An isoleucine on a helix of the target, a Vibrio Cys-tRNA(Pro)/Cys-tRNA(Cys) deacylase, sits among three ring-bearing side chains of the starting design, a 67-residue helical minibinder. All structures and binding effects described here are inferred by computation, not observed.

Target sequence: MQETVREILSESGFSYSIETYEYNPQGSAIGVQAAKSMGQAETNVAKTLIIEVDKKHPVCAVLPAHKKTNMEAIAALIDGKKARMMNAEKSTQMTGFQSGGTSPLGVFKLMPVFIAQELEQITSMYVNAGGRGVVVKIAPQHLAQITSAKFVDISI

Starting binder: GLEERFLRLFQRLSADEAHEVAEGLQERLIEEGTPEADRAIFALQRAYIRYFEWRRALPEEARRAAR

Computed backbone of the complex, before any changes:
């Protein structure tokens, strides 16, 4: 877990827990792997994506791990035309996270954070804590307060 | 507060200008690295997103004129 993420969670005063799962670098759908490993419903595990709008404006999207990202909706949030996943090497250089270890708690000073609106309705969810195989269980409302994130319709 | 001052600044700008100004200010605040700069980053980010919410609520003709 990234030390900055630990400090942010500790200082927040919100309830959270840190859990681990077996990370498989060979697989895809890392969030689905986490759900299976921890015995959690896929709707309770979120993935954290670093997205570029119009090739230069980064945003962070947090959405259910089993859902697809609505890139058109993401671009519209900042009046852009096109959104795509940021290149993995560039994302690592900008954020310090490896793919599969990106945390919204480690990027919110670098870019705006958006949380899929269906996550607002659940009691708690798992998001990465800044390391492969390390997640934090936290209420979506608390994550949004820490990161100043908005709940938005960005999954399909 | 600081967030509202940033929002009023952005509302005078086009979307392209708002992107550039917000990212430039954020970069400078990150470089400064003080607790005051960190608080300003949060206010800046909130204002930035509120600006685009405000733009989307404008009538279409007003949005085209503002670029």
């Amino acid at each position: 877990m990234q030390e900055t993420v630990r400090e942010i969670l500790s200082e927040s005063g919100f309830s959270y827990s840190i859990e681990t799962y077996e990370y498989n670098p060979q697989g895809s759908a890392i969030g689905v792997q986490a759900a299976k490993s921890m015995g959690q419903a896929e709707t309770n595990v979120a993935k954290t994506l670093i997205i570029e709008v119009d090739k230069k404006h980064p945003v962070c999207a947090v959405l259910p791990a089993h859902k697809k990202t609505n890139m058109e909706a993401i671009a519209a949030l900042i009046d852009g035309k096109k959104a795509r996943m940021m290149n993995a090497e560039k994302s690592t250089q900008m954020t310090g996270f490896q793919s599969g270890g990106t945390s919204p708690l480690g990027v919110f000073k670098l870019m705006p954070v958006f949380i899929a609106q269906e996550l607002e309705q659940i009691t708690s969810m798992y998001v990465n804590a800044g390391g492969r195989g390390v997640v934090v269980k936290i209420a979506p409302q608390h994550l949004a307060q820490i990161t100043s994130a908005k709940f938005v319709d960005i999954s399909i | 507060g600081l967030e509202e001052r940033f929002l009023r600044l952005f509302q005078r700008l086009s979307a392209d200008e708002a992107h550039e100004v917000a990212e430039g200010l954020q970069e400078r605040l990150i470089e400064e690295g003080t607790p005051e700069a960190d608080r300003a980053i949060f206010a800046l980010q909130r204002a930035y997103i509120r600006y685009f919410e405000w733009r989307r609520a404008l009538p279409e003709e007003a949005r085209r004129a503002a670029r």

Each variant makes one swap in the incumbent, the best design so far, and is compared with it.

## Y48→S

Y48, on the binder's third helix, rests against that isoleucine, target I78. Serine here is predicted to hurt binding severely. No reliable binding arrangement emerges, probably because so small a side chain cannot cover I78 as the ring does. The swap is dropped.

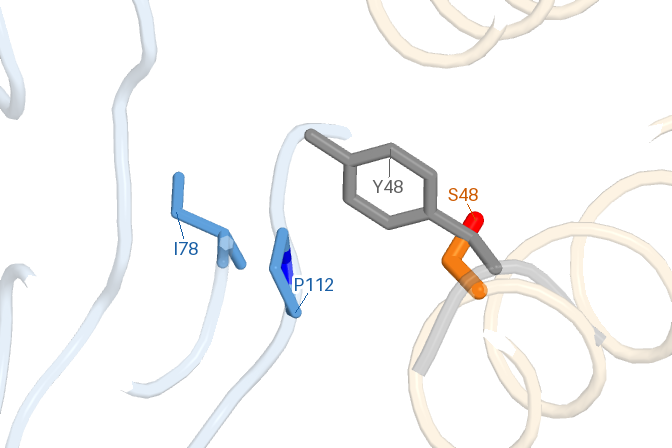
Y48→S laid onto the earlier pose near I78 and P112, with the old side chain gray, the new one orange and target residues blue. Only one of the repeated predictions is pictured each time, with dashes for its possible hydrogen bonds; the text follows the consensus of the predictions, so the two can differ.

## R46→W

Binder R46, on the same helix, touches and hydrogen-bonds to S148 in a target loop. The swap registers as a large predicted loss and is discarded. The complex cannot be modelled with confidence; a bulky, rigid indole may be unable to reach the serine as flexible arginine does.

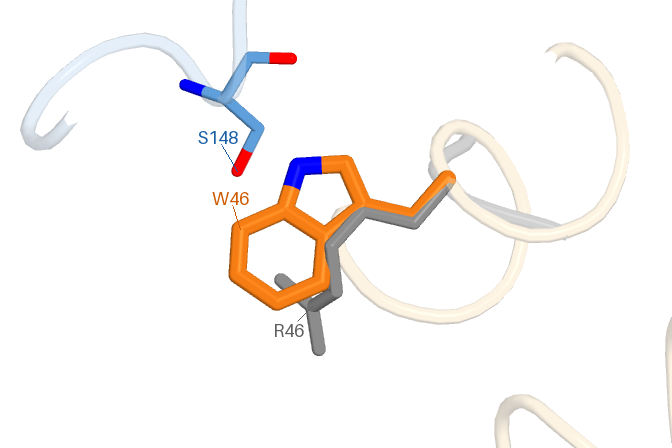
R46→W laid onto the earlier pose beside target S148.

## G24→E

G24, on the binder's second helix, has no steady target contact. Set against the incumbent, the glutamate variant is indistinguishable in predicted binding and is not adopted. E24 also stays clear of the target, which likely explains the tolerance, although binder Y48 picks up a contact with target P112.

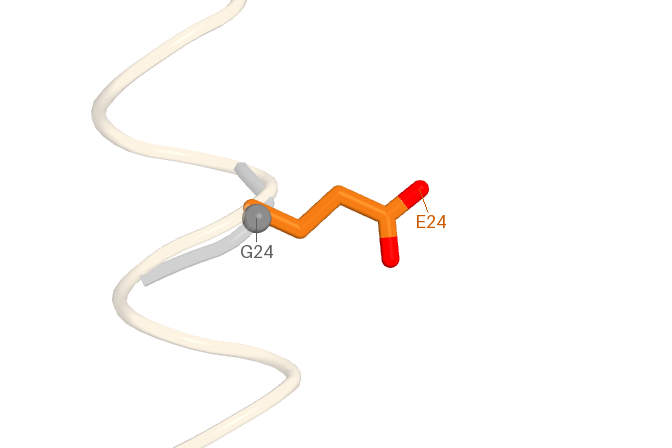
G24→E, with no target residue close enough to be drawn.

## Q45→E

Q45, on the binder's third helix, hydrogen-bonds to the backbone of target F108 and K109. Taken alone, glutamate is expected to bind far less tightly, and glutamine stays. The variant's placement is uncertain. Glutamate has a similar shape but cannot donate hydrogen bonds, and its negative charge would plausibly repel backbone carbonyls.

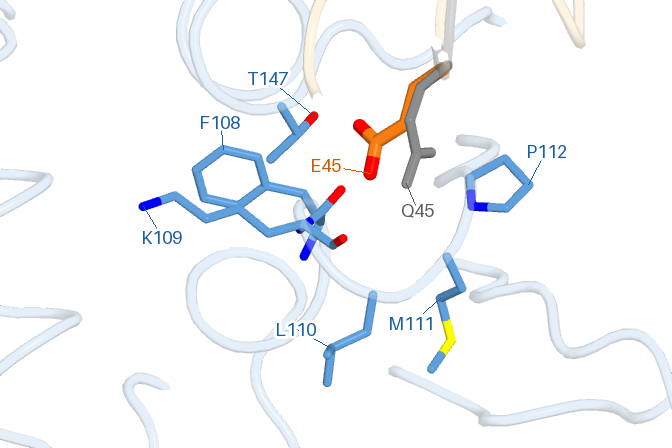
Q45→E laid onto the earlier pose near target F108, K109 and P112.

## F52→L

Binder F52, further along that helix, lies against target I78 and D79. Leucine hurts predicted binding badly and is rejected. No dependable pose is found, suggesting that hydrophobicity is insufficient here without the ring's broad, flat face.

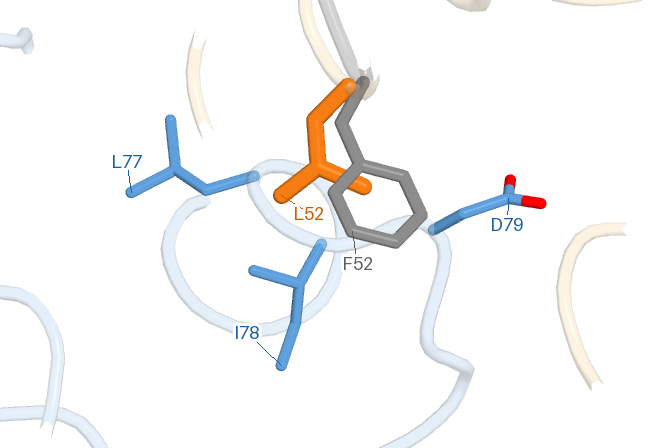
F52→L laid onto the earlier pose near target L77, I78 and D79.

## E53→P

Neighbouring binder residue E53 forms a salt bridge with K150 on a target strand. Proline amounts to a large loss in modelled binding and is set aside. The variant has no well-defined pose. Proline both removes the charge and tends to distort a helix, so either effect could be responsible.

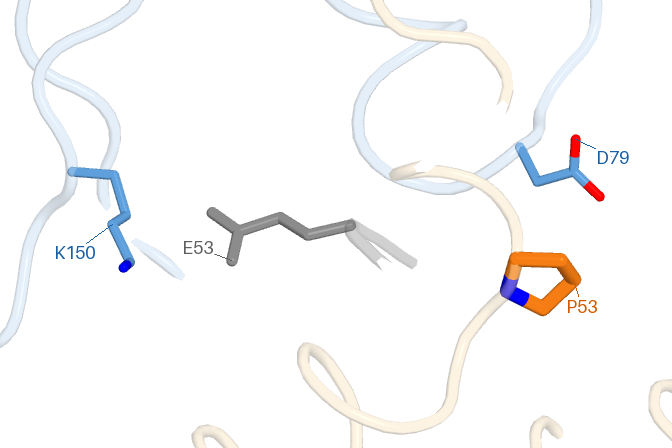
E53→P laid onto the earlier pose near target D79 and K150.

## I41→S

I41, on the binder's third helix, leans on target K109. Compared with the incumbent, the serine variant is inferior in predicted binding and is not kept. Its docking is uncertain, perhaps because serine offers little nonpolar surface to the lysine's hydrocarbon stem.

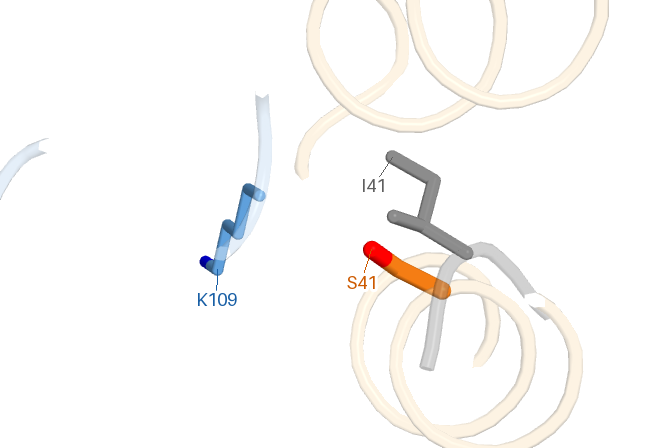
I41→S beside target K109.

## R56→K

Binder R56 hydrogen-bonds to the backbone of A76 and L77, near the end of a target helix. The lysine variant is expected to bind less tightly, so arginine remains. No trustworthy pose results despite the conserved charge. Arginine's forked guanidinium can probably span these carbonyls better than a single amine.

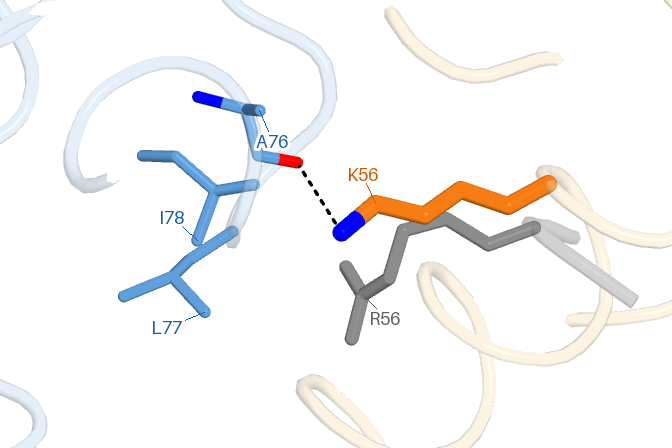
R56→K near target A76, L77 and I78.

## I41→Q

This swap replaces binder I41, the neighbour of target K109, with a longer polar residue. It hurts predicted binding and is dropped. As with serine, the complex is poorly defined, and the pair of results suggests a preference for a branched, nonpolar side chain.

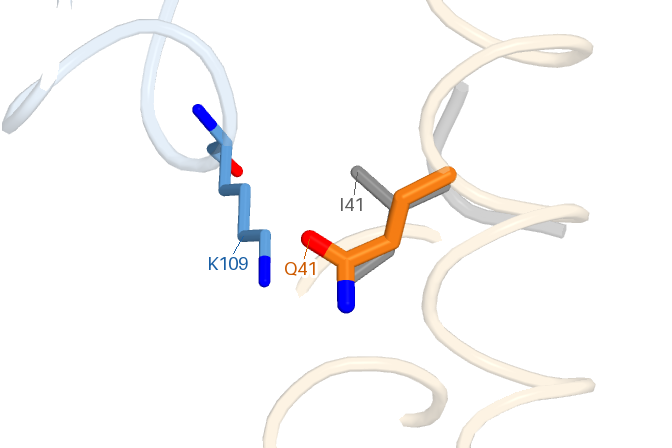
I41→Q beside target K109.

## H19→M

H19, on the binder's second helix, touches target H57 and I78 and hydrogen-bonds to the I78 backbone. Methionine is a large predicted loss, and the incumbent stands. The variant cannot be placed reliably, likely because methionine supplies neither a flat ring nor a hydrogen-bond donor.

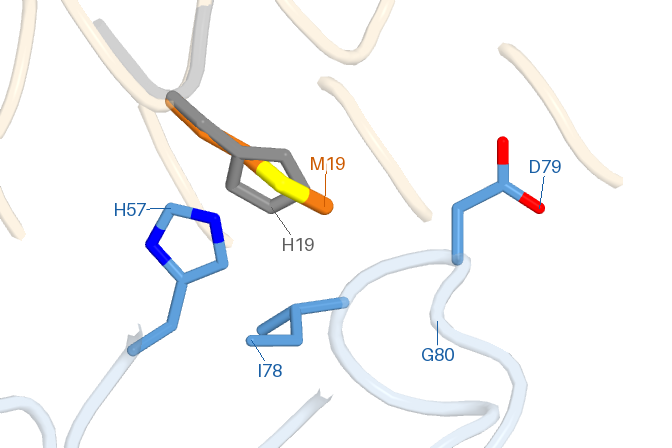
H19→M near target H57, I78 and D79.

## Q26→R

Q26, also on the binder's second helix, contacts target L110 and hydrogen-bonds to its backbone. Against the incumbent, the arginine variant is superior in predicted binding and takes its place.

R26 keeps the L110 contact without the hydrogen bond. Binder Q45 gains a hydrogen bond to the target's M111 backbone, while binder Y48 and R56 gain contacts with target P112 and L77, respectively. Binder D38 loses its close fit against target K109. The benefit may come from this wider settling of the interface.

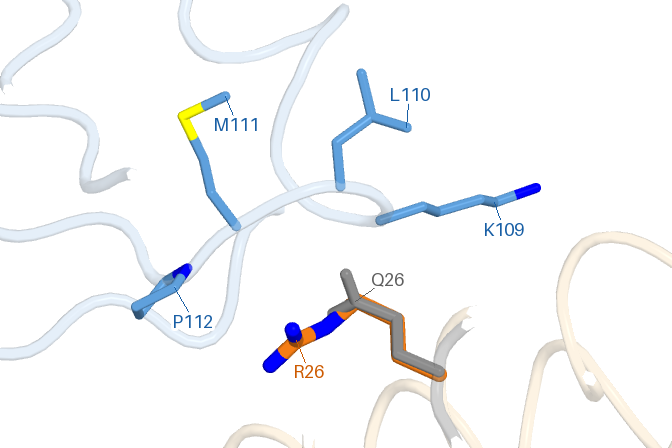
Q26→R near target K109, L110, M111 and P112.

## R55→Y

R55, on the binder's third helix, forms a salt bridge with D79 in a target loop. On its own, tyrosine is expected to weaken binding and is not retained. Y55 touches D79 but cannot pair with its charge, the likely cost. Binder F42 also loses its contact with target K109, and binder R56 its hydrogen bond to the L77 backbone.

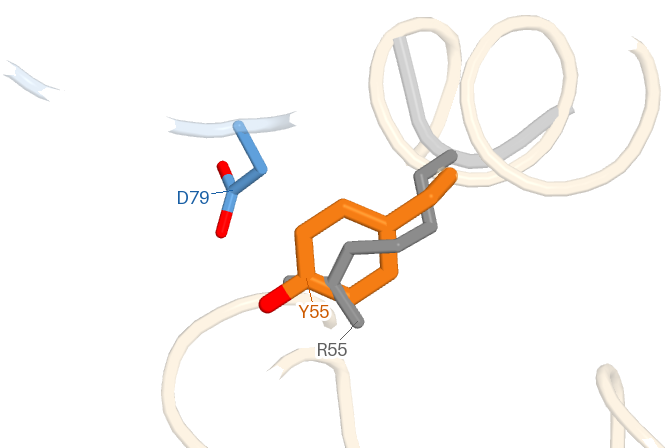
R55→Y beside target D79.

## F42→H

F42, on the binder's third helix, sits against target F108 and K109. Histidine helps predicted binding greatly, and this variant becomes the incumbent. H42 retains the F108 contact, gives up K109 and hydrogen-bonds to target S148. A ring with polar nitrogens seems well suited to a spot between an aromatic residue and a hydroxyl.

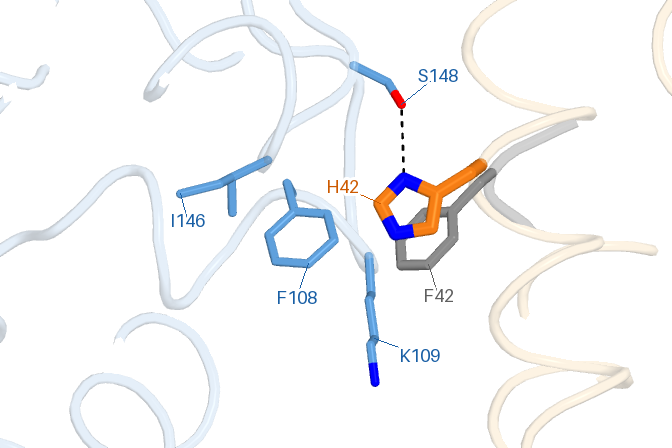
F42→H near target F108, K109 and S148.

## R26→Q

Binder R26 now touches target K109 and L110, and this swap restores the original glutamine with H42 in place. The reversion is a predicted loss, so arginine stays. Q26 touches both residues and recovers its hydrogen bond to the L110 backbone, so the contacts do not explain the result. Both comparisons at this position nevertheless favor arginine.

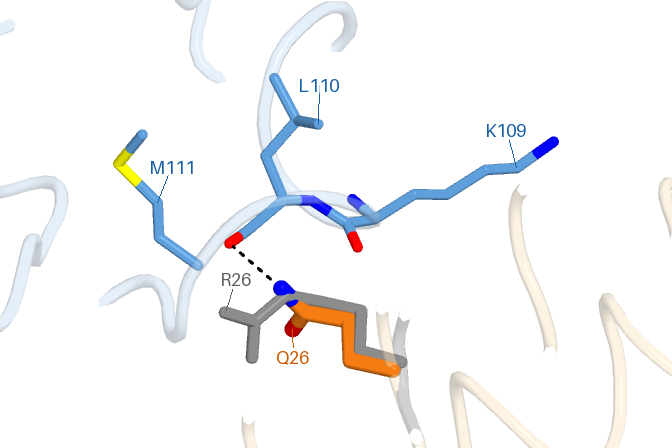
R26→Q near target K109, L110 and M111.

## Q45→T

In the incumbent, binder Q45 only grazes target F108, M111, P112 and S148. The threonine variant is computed to be superior in binding and is carried forward.

T45 nestles against P112. Binder R26 gains a hydrogen bond to the target's K109 backbone and a contact with M111, and binder I30 reaches target L110. A compact, neutral residue may let the helices sit closer. Glutamate, tested in the starting background, offers neither property.

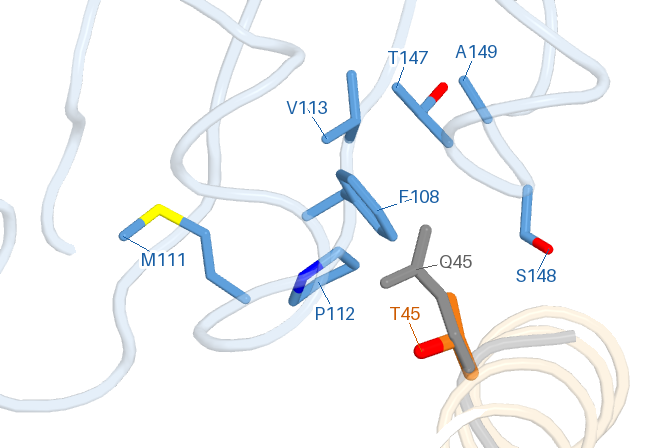
Q45→T near target F108, M111, P112 and S148.

## D38→R

D38, on the binder's third helix, forms a salt bridge with target K109. The arginine variant is expected to bind less tightly than the incumbent and is discarded. R38 puts a positive charge close to the lysine, presumably turning attraction into repulsion.

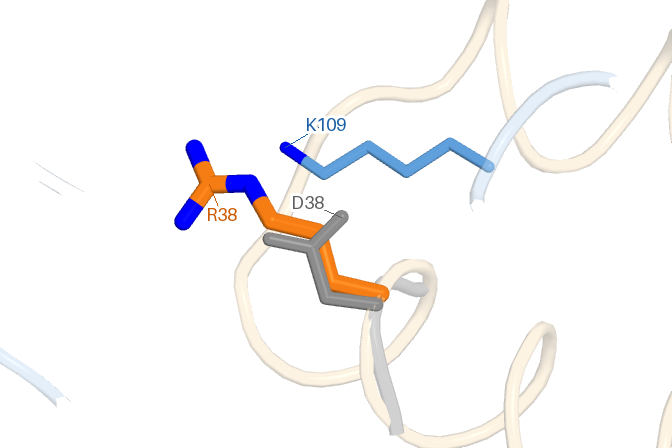
D38→R beside target K109.

## The resulting design

The best design combines Q26→R, F42→H and Q45→T. Its interface is modelled with confidence, and its predicted binding is far better than that of the start.

Final binder: GLEERFLRLFQRLSADEAHEVAEGLRERLIEEGTPEADRAIHALTRAYIRYFEWRRALPEEARRAAR

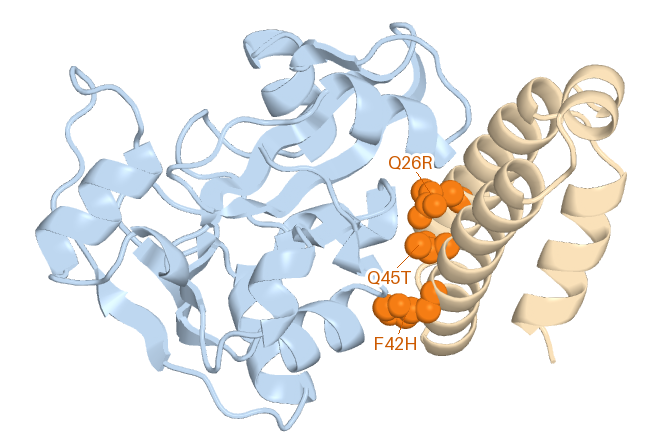
The final complex, with the target pale blue, the binder pale orange and the side chains that differ from the start as orange spheres.

## What the target favors

Around target I78, the predictions favor rings: binder Y48 and F52 for coverage, and H19 for coverage plus a backbone hydrogen bond. Along the target's F108 to P112 stretch, they favor nonpolar I41, arginine at binder position 26, a compact neutral residue at 45, and histidine at 42, which links target F108 and S148.

They also favor complementary charges, with binder D38, E53 and R55 facing target K109, K150 and D79, respectively, although the evidence for E53 rests on proline alone. Arginine is preferred at binder position 46 for target S148 and at 56 for the A76 and L77 backbone.

The predictions argue against replacing the rings around I78 with non-aromatic residues or breaking the salt bridges. On the binder, they also disfavor polar residues at 41, negative charge at 45, tryptophan at 46 and proline within the third helix.